Client: My target is a glyoxalase-like domain-containing protein from a Flavobacteriales bacterium: MRTGWYLLLASLLFTYATAAQHTTLRFDHLVFFVADSSLEQALTQQLFHPAEKLATPHPGQGTEGQYVLFLNTSIEFLYMRDSAAARRNEERFGSRYTQRWEPGANPIAFGLIAEPFDTTLAGFHTYHGPDQPEGERYLMAAGNTDPTQPLLYASMPHRAHKTLSSMEEVERADPAIREDLRHYLSHPSGIRRLTGLVLTVPDSTMGAGNVALLQDLEGVEVRKGDGHALTLEFDGAAQGREFRWNEGPELLIRY

The starting minibinder is: MKVTFKEFAKWLDEKYPDLKEVREQAKRYAKIDVEIDDDNIQYLPGFTRGYAFAFLDEKLKEK

The two are predicted to dock like this:
Amino acid sequence: MRTGWYLLLASLLFTYATAAQHTTLRFDHLVFFVADSSLEQALTQQLFHPAEKLATPHPGQGTEGQYVLFLNTSIEFLYMRDSAAARRNEERFGSRYTQRWEPGANPIAFGLIAEPFDTTLAGFHTYHGPDQPEGERYLMAAGNTDPTQPLLYASMPHRAHKTLSSMEEVERADPAIREDLRHYLSHPSGIRRLTGLVLTVPDSTMGAGNVALLQDLEGVEVRKGDGHALTLEFDGAAQGREFRWNEGPELLIRY
Amino acid sequence: MKVTFKEFAKWLDEKYPDLKEVREQAKRYAKIDVEIDDDNIQYLPGFTRGYAFAFLDEKLKEK
Repeated sequence: MRTGWYLLLASLLFTYATAAQHTTLRFDHLVFFVADSSLEQALTQQLFHPAEKLATPHPGQGTEGQYVLFLNTSIEFLYMRDSAAARRNEERFGSRYTQRWEPGANPIAFGLIAEPFDTTLAGFHTYHGPDQPEGERYLMAAGNTDPTQPLLYASMPHRAHKTLSSMEEVERADPAIREDLRHYLSHPSGIRRLTGLVLTVPDSTMGAGNVALLQDLEGVEVRKGDGHALTLEFDGAAQGREFRWNEGPELLIRY
Repeated sequence: MKVTFKEFAKWLDEKYPDLKEVREQAKRYAKIDVEIDDDNIQYLPGFTRGYAFAFLDEKLKEK
């Protein structure tokens, strides 16, 4: 283990070892910036149970999240609720999320985990929003200023989705949450686990900006195509079924 | 030291009275007399979970 070896060398080479170490970014969850509830309704009517008690107003950001959970990840549908608050937050902190509901913007964000969490990570800046406690930070990718590319942000490691290996592990969950967790994870489609994630982008964006970061991300495949699209595979596509959505984001779900 | 969602909700009411939405989310879980642990903390919504980590850190420092 390379990290453990650095600790053994700490006092003599710690400064150089720290400079030589790099943060690992990994996929954690998806966010869709949605103008209305139509995508969420289509998905929850056909495929998923919503995690309705997890619905999260972000009043300082002017937004609200609605969630769907899986064994190993989640999807957030992010709504604009107070555009004045969102613009004030963006002017103060430079977050660049308010343009994501505008025509022509890419409505997809990738929530990542940065391990270790390093506020000096090149290509990112630290974000602390009005709805967060003092010790919480996100890293926001510099490429987020290009609204045609997906938005990228990374959370501290303790925020990582707690992956369950199976529904049997739900029965070992705390009794206080077990019934809710069972409900949220028992989707009417039978879907359990995300097993593939493919982002299709125009050839002109390959190797640049936020797309370049996604090309290096474990668990995300980037392909060139005629436009922007997201393909999700669940459970190895074992049911041989699909769902298509063609009205921002362009979405294909295979399950 | 073991702390509960009821204690967390009380802490939020005292320390962060202006965070109405975060406090309301915590109160949903405070109806259950349950200790916060690594498994159940992840099912608090978004920023409320961040405040739960801050609460736990504060309680650990009191030892």

How does it sit?

Consultant: It rests mainly on its second, third and fourth helices. Binder Tyr43 lies against target Leu69, Ile177 and Leu181, while binder Phe47, Tyr51 and Phe53 reach target His58, Pro133 and His158, respectively. Every structure and binding verdict here comes from computation, not experiment. Each trial mutates the template, the best binder so far.

Client: What does p.Ile32Ser/p.Tyr51Ile do?

Consultant: It is predicted to be damaging. In the template, Ile32 touches target Ala176, and Tyr51 lies on target Gln132 and Pro133, hydrogen-bonding to the Gln132 backbone. The variant cannot be placed reliably. Losing either a hydrophobic contact or the tyrosine could be responsible.

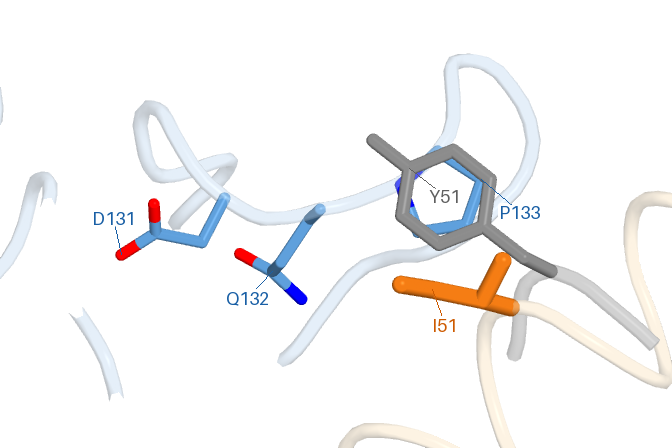
The p.Tyr51Ile site near target Asp131, Gln132 and Pro133, with the old side chain gray, the new one orange and target residues blue. Each close-up shows one of several predicted models, with close polar atoms joined by dashes; the discussion ignores those that don't recur across predictions.

Client: And p.Asp39Asn/p.Gly50Ser?

Consultant: Computed binding goes up, making this the template. Asn39 replaces a salt bridge to target Lys162 with a hydrogen bond. Gly50 only grazes the target, whereas Ser50 rests on target Pro133 and hydrogen-bonds to Glu136 and Arg159. A hydroxyl can both donate and accept, which plausibly suits that charged pair, though the trial does not separate the mutations.

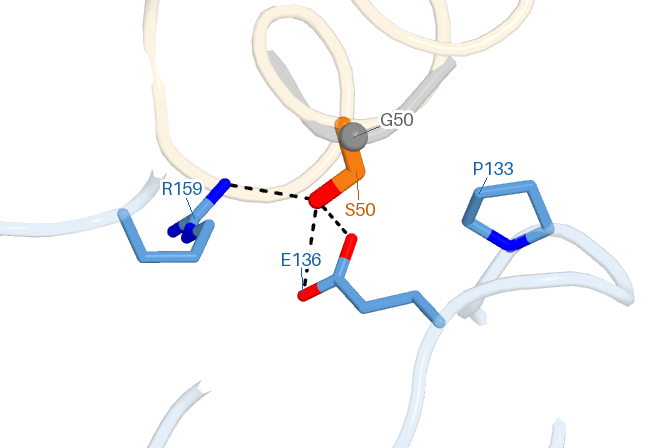
The p.Gly50Ser site with target Pro133, Glu136 and Arg159.

Client: How does p.Tyr51Glu/p.Phe53Leu fare?

Consultant: It is far less likely to bind, by the model. The template's rings cover target Gln132, Pro133 and His158, and without them no dependable pose emerges. Glutamate may also be unwelcome near the acidic target Asp131.

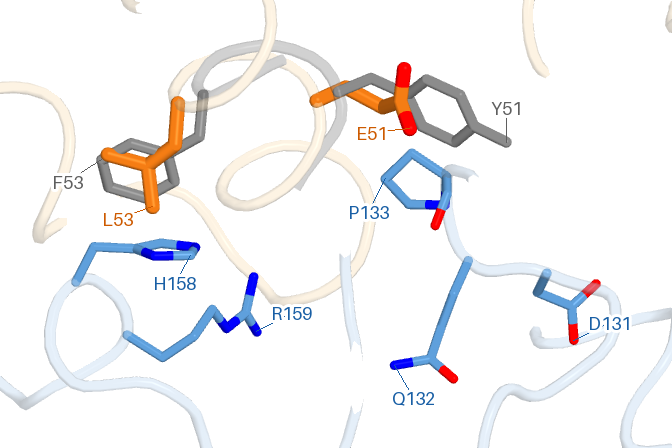
The p.Tyr51Glu/p.Phe53Leu variant laid onto the earlier pose, beside target Gln132, Pro133 and His158.

Client: What about p.Gln25Thr/p.Tyr43Phe?

Consultant: The pair is predicted to be tolerated, with no clear gain, so the template stays. Thr25 loses the glutamine's faint contact with target Ala55 and Pro57. Phe43 keeps target Leu181 and adds Ile177, suggesting this hydrophobic patch needs no hydroxyl. Elsewhere, binder Asp37 approaches the like-charged target Asp174.

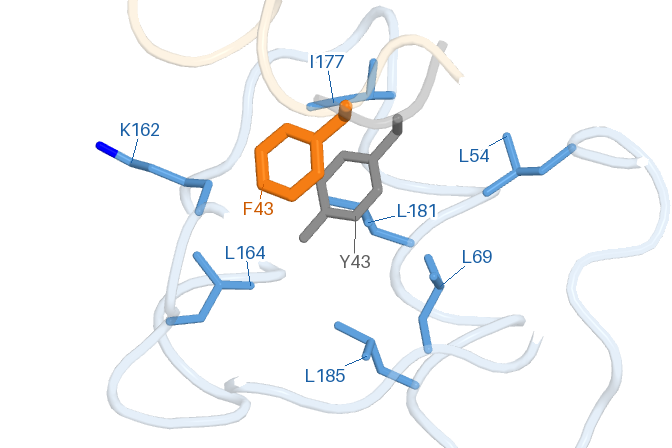
The p.Tyr43Phe site among target residues including Ile177 and Leu181.

Client: And p.Phe47Gly/p.Ser50Asn?

Consultant: Computed binding goes down, and the pose becomes uncertain. Glycine removes the ring that lies against target His58, Asp131 and Gln132, and may loosen the fourth helix. Asparagine may not reproduce serine's hydrogen bonds.

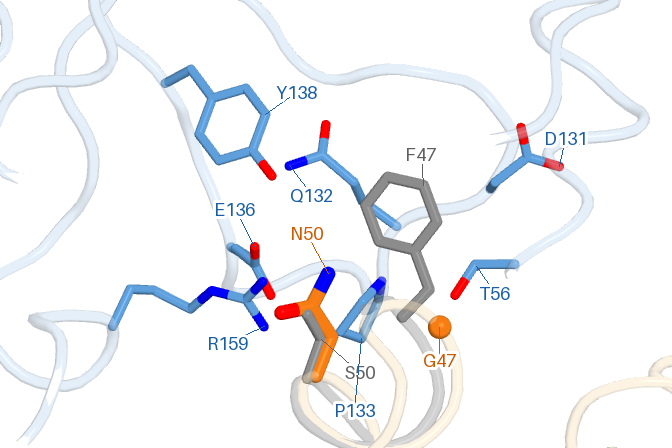
The p.Phe47Gly/p.Ser50Asn variant laid onto the earlier pose, near target Asp131, Gln132, Glu136 and Arg159.

Client: What happens with p.Ile32Val/p.Asn40Ser/p.Ser50Gln?

Consultant: The model rates it less likely to bind and finds no convincing placement. Two side chains shorten: Ile32, which meets target Ala176, and Asn40, which skims target Ile177. Glutamine may be too long for serine's spot between target Glu136 and Arg159, but any of the three could contribute.

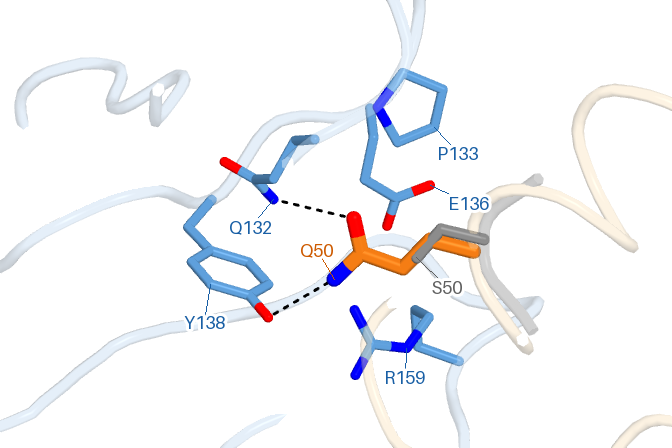
The p.Ser50Gln site with target Pro133, Glu136 and Arg159.

Client: How about p.Phe47Ser/p.Phe53Thr?

Consultant: That is predicted to be damaging. Thr53 still reaches target His158, but Ser47 only brushes target Thr56, His58 and Asp131, so it may be too short to replace the ring's contacts. Binder Arg28 also loses its hydrogen bond to the target Lys53 backbone and sits near that residue's positive charge.

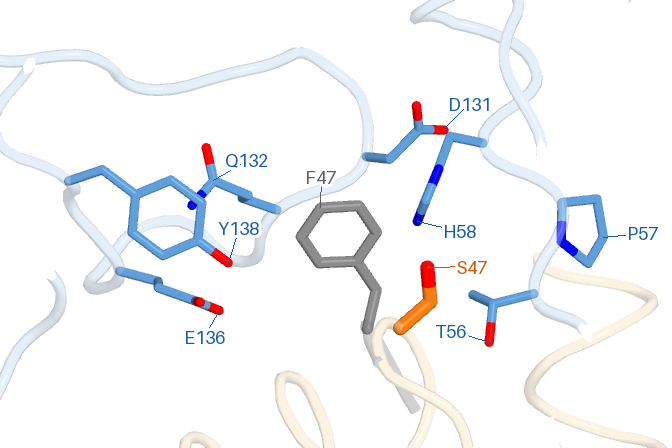
The p.Phe47Ser site near target Thr56, His58, Asp131 and Gln132.

Client: And p.Val34Lys/p.Asn39Trp?

Consultant: Computed binding goes down sharply, with no trustworthy pose. In the template, Val34 nestles against target Asp174 and Ala176, and Asn39 hydrogen-bonds to target Lys162. Both replacements are much larger, so crowding is a possible cause.

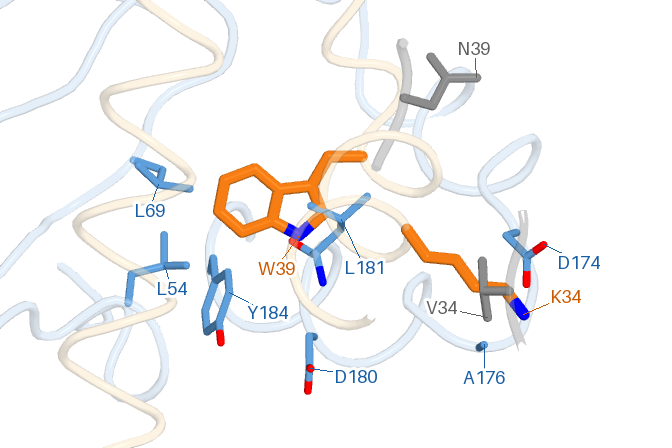
The p.Val34Lys/p.Asn39Trp variant laid onto the earlier pose, with target residues including Asp174 and Ala176.

Client: What does p.Gly46Pro/p.Phe47Lys give?

Consultant: It is predicted to be advantageous and becomes the template. Pro46 keeps the backbone hydrogen bond to target Arg159, drops the one to Thr56 and gains contact with Tyr67. Lys47 gives up the ring's contacts with target His58 and Gln132, but lies along Thr56 and forms a salt bridge with Asp131. Its length and charge may supply what glycine and serine cannot, although proline could share the credit. Binder Arg28 loses its hydrogen bond here too.

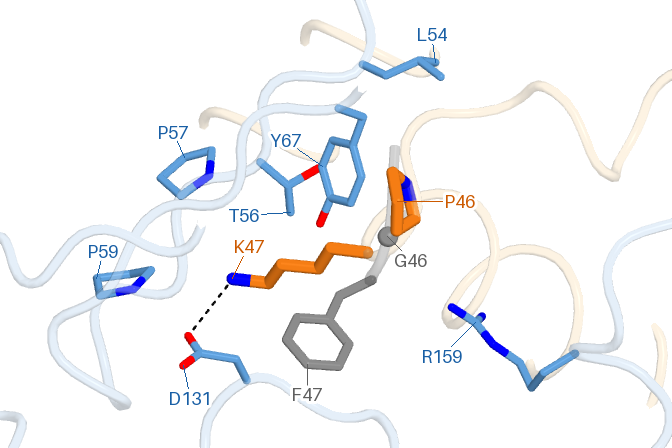
The p.Gly46Pro/p.Phe47Lys sites with target Thr56, Tyr67, Asp131 and Arg159.

Client: And p.Leu19Gln/p.Phe53Val?

Consultant: Computed binding is about level, and the template is unchanged. Gln19 grazes target Pro130, where leucine has no lasting contact. Val53 keeps target His158 but loses Arg159. New contacts may compensate: binder Tyr16 meets target Pro133 and the Glu134 backbone, and binder Tyr51 hydrogen-bonds to the target Asp131 backbone.

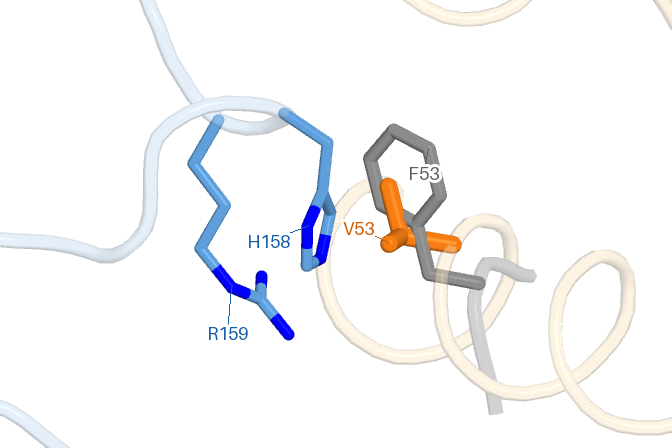
The p.Phe53Val site beside target His158 and Arg159.

Client: How does p.Ser50Ala/p.Tyr51Phe do?

Consultant: By the model, it is less likely to bind. Each mutation removes a hydroxyl. Both residues still touch target Pro133, and Phe51 adds Gln132, but Ala50 cannot hydrogen-bond to target Glu136 and Arg159. That loss is the likelier explanation, and a new bond from binder Lys47 to the target Pro57 backbone does not offset it.

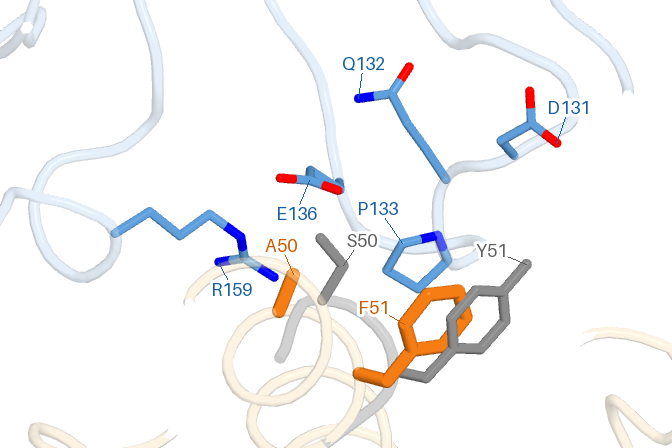
The p.Ser50Ala/p.Tyr51Phe sites with target Gln132, Pro133, Glu136 and Arg159.

Client: What about p.Glu21Ala/p.Tyr43Phe/p.Pro45Phe?

Consultant: Computed binding goes up, and all three are carried forward. The pose shifts, with position 21 moving from target Pro57 to Leu54. Phe43 adds target Lys162 and Leu164 to Ile177 and Leu181. Phe45 covers target Leu54, Tyr67 and Leu69, where proline reaches only Leu54, so fuller hydrophobic coverage probably helps.

Binder Gln25 and Tyr29 now engage target Asp180, and binder Arg28 hydrogen-bonds to target Tyr184. Meanwhile, binder Asn40 and Pro46 lose their packing against target Ile177 and Tyr67, respectively.

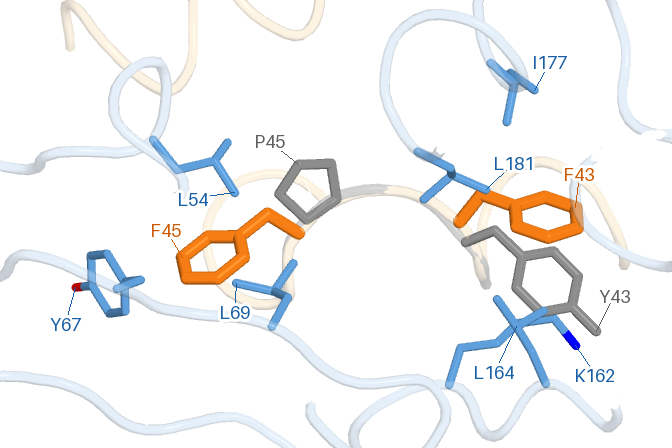
The p.Tyr43Phe/p.Pro45Phe sites, with the old binder laid onto the new pose, among target Leu54, Tyr67, Leu69, Leu164, Ile177 and Leu181.

Client: And p.Asp18Glu/p.Pro46Ala?

Consultant: This is predicted to be advantageous, and it becomes the template. The contacts do not explain why: position 18 has no stable target partner either way, and position 46 rests on target Arg159 in both. Alanine may simply suit the fourth helix in the shifted pose.

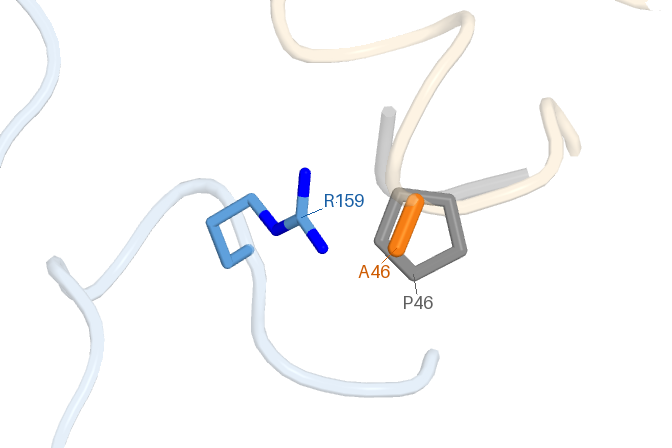
The p.Pro46Ala site beside target Arg159.

Client: What does p.Asn40Gln/p.Ser50Ala do?

Consultant: It is predicted to be severely damaging. Gln40 trades a faint touch on target Ile177 for contacts with Ala173 and Asp174, including a hydrogen bond to the latter's backbone. Ala50 touches target Arg159 but loses Pro133 and both hydrogen bonds, again implicating the missing hydroxyl. Binder Tyr29 and Val34 gain contacts, but Ala21, Gln25 and Arg28 lose theirs with target Leu54, Asp180 and Tyr184, respectively.

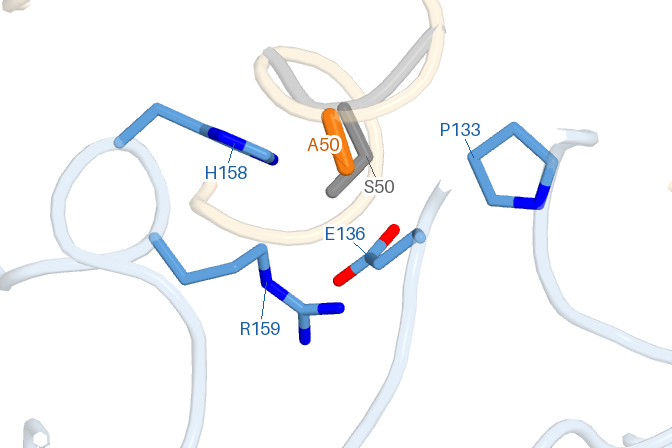
The p.Ser50Ala site with target Pro133, Glu136 and Arg159.

Client: And p.Tyr29Trp/p.Arg49Ile/p.Phe53Ser?

Consultant: The model finds it much less likely to bind and cannot settle on a pose. In the template, Tyr29 lies on target Ile177 and Asp180, Arg49 hydrogen-bonds to the backbone of target His158, Arg159 and Ala160, and Phe53 covers His158. Isoleucine's side chain cannot make such bonds, though tryptophan's bulk or serine's small size could also matter.

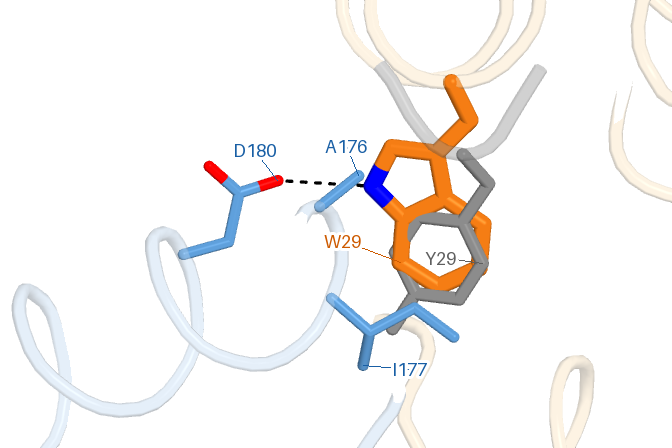
The p.Tyr29Trp site near target Ala176, Ile177 and Asp180.

Client: Which design is best overall?

Consultant: The template from the p.Asp18Glu/p.Pro46Ala trial, which has a confidently modelled interface and far better predicted binding than the start: MKVTFKEFAKWLDEKYPELKAVREQAKRYAKIDVEIDDNNIQFLFAKTRSYAFAFLDEKLKEK

It carries p.Asp18Glu/p.Glu21Ala/p.Asp39Asn/p.Tyr43Phe/p.Pro45Phe/p.Gly46Ala/p.Phe47Lys/p.Gly50Ser.

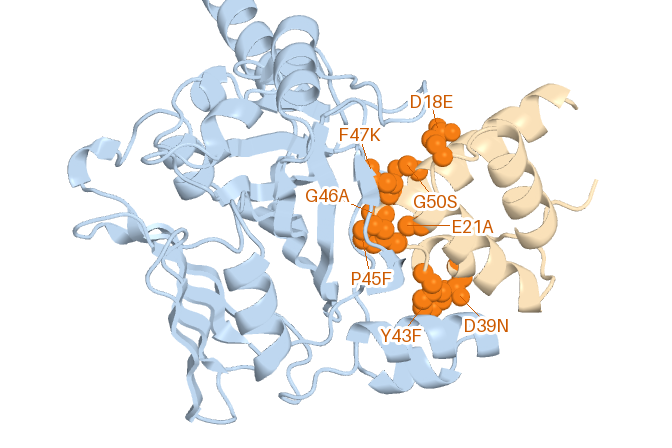
The final complex, with the target pale blue, the binder pale orange and side chains that differ from the start as orange spheres.

Client: So what does this target want?

Consultant: The predictions favor hydrophobic rings at binder positions 43 and 45, covering target Leu54, Tyr67, Leu69, Leu164, Ile177 and Leu181. Beside them, binder Gln25, Arg28 and Tyr29 gather around target Asp180, with the arginine forming a salt bridge, and binder Ile32 covers target Ala176.

On the fourth helix, they favor Ala46 and a long side chain at 47, where the final lysine lies on target Thr56 and hydrogen-bonds to His58. Arg49 bonds to the target backbone, Ser50 links target Glu136 and Arg159, and Tyr51 covers target Pro133. Position 53 meets target His158 with phenylalanine, though valine is tolerated in one pairing.

They disfavor replacing Ser50 or Tyr51, putting glycine or serine at 47, and adding bulk at 34 and 39 together. Because every trial combines mutations, these single-position preferences remain inferences.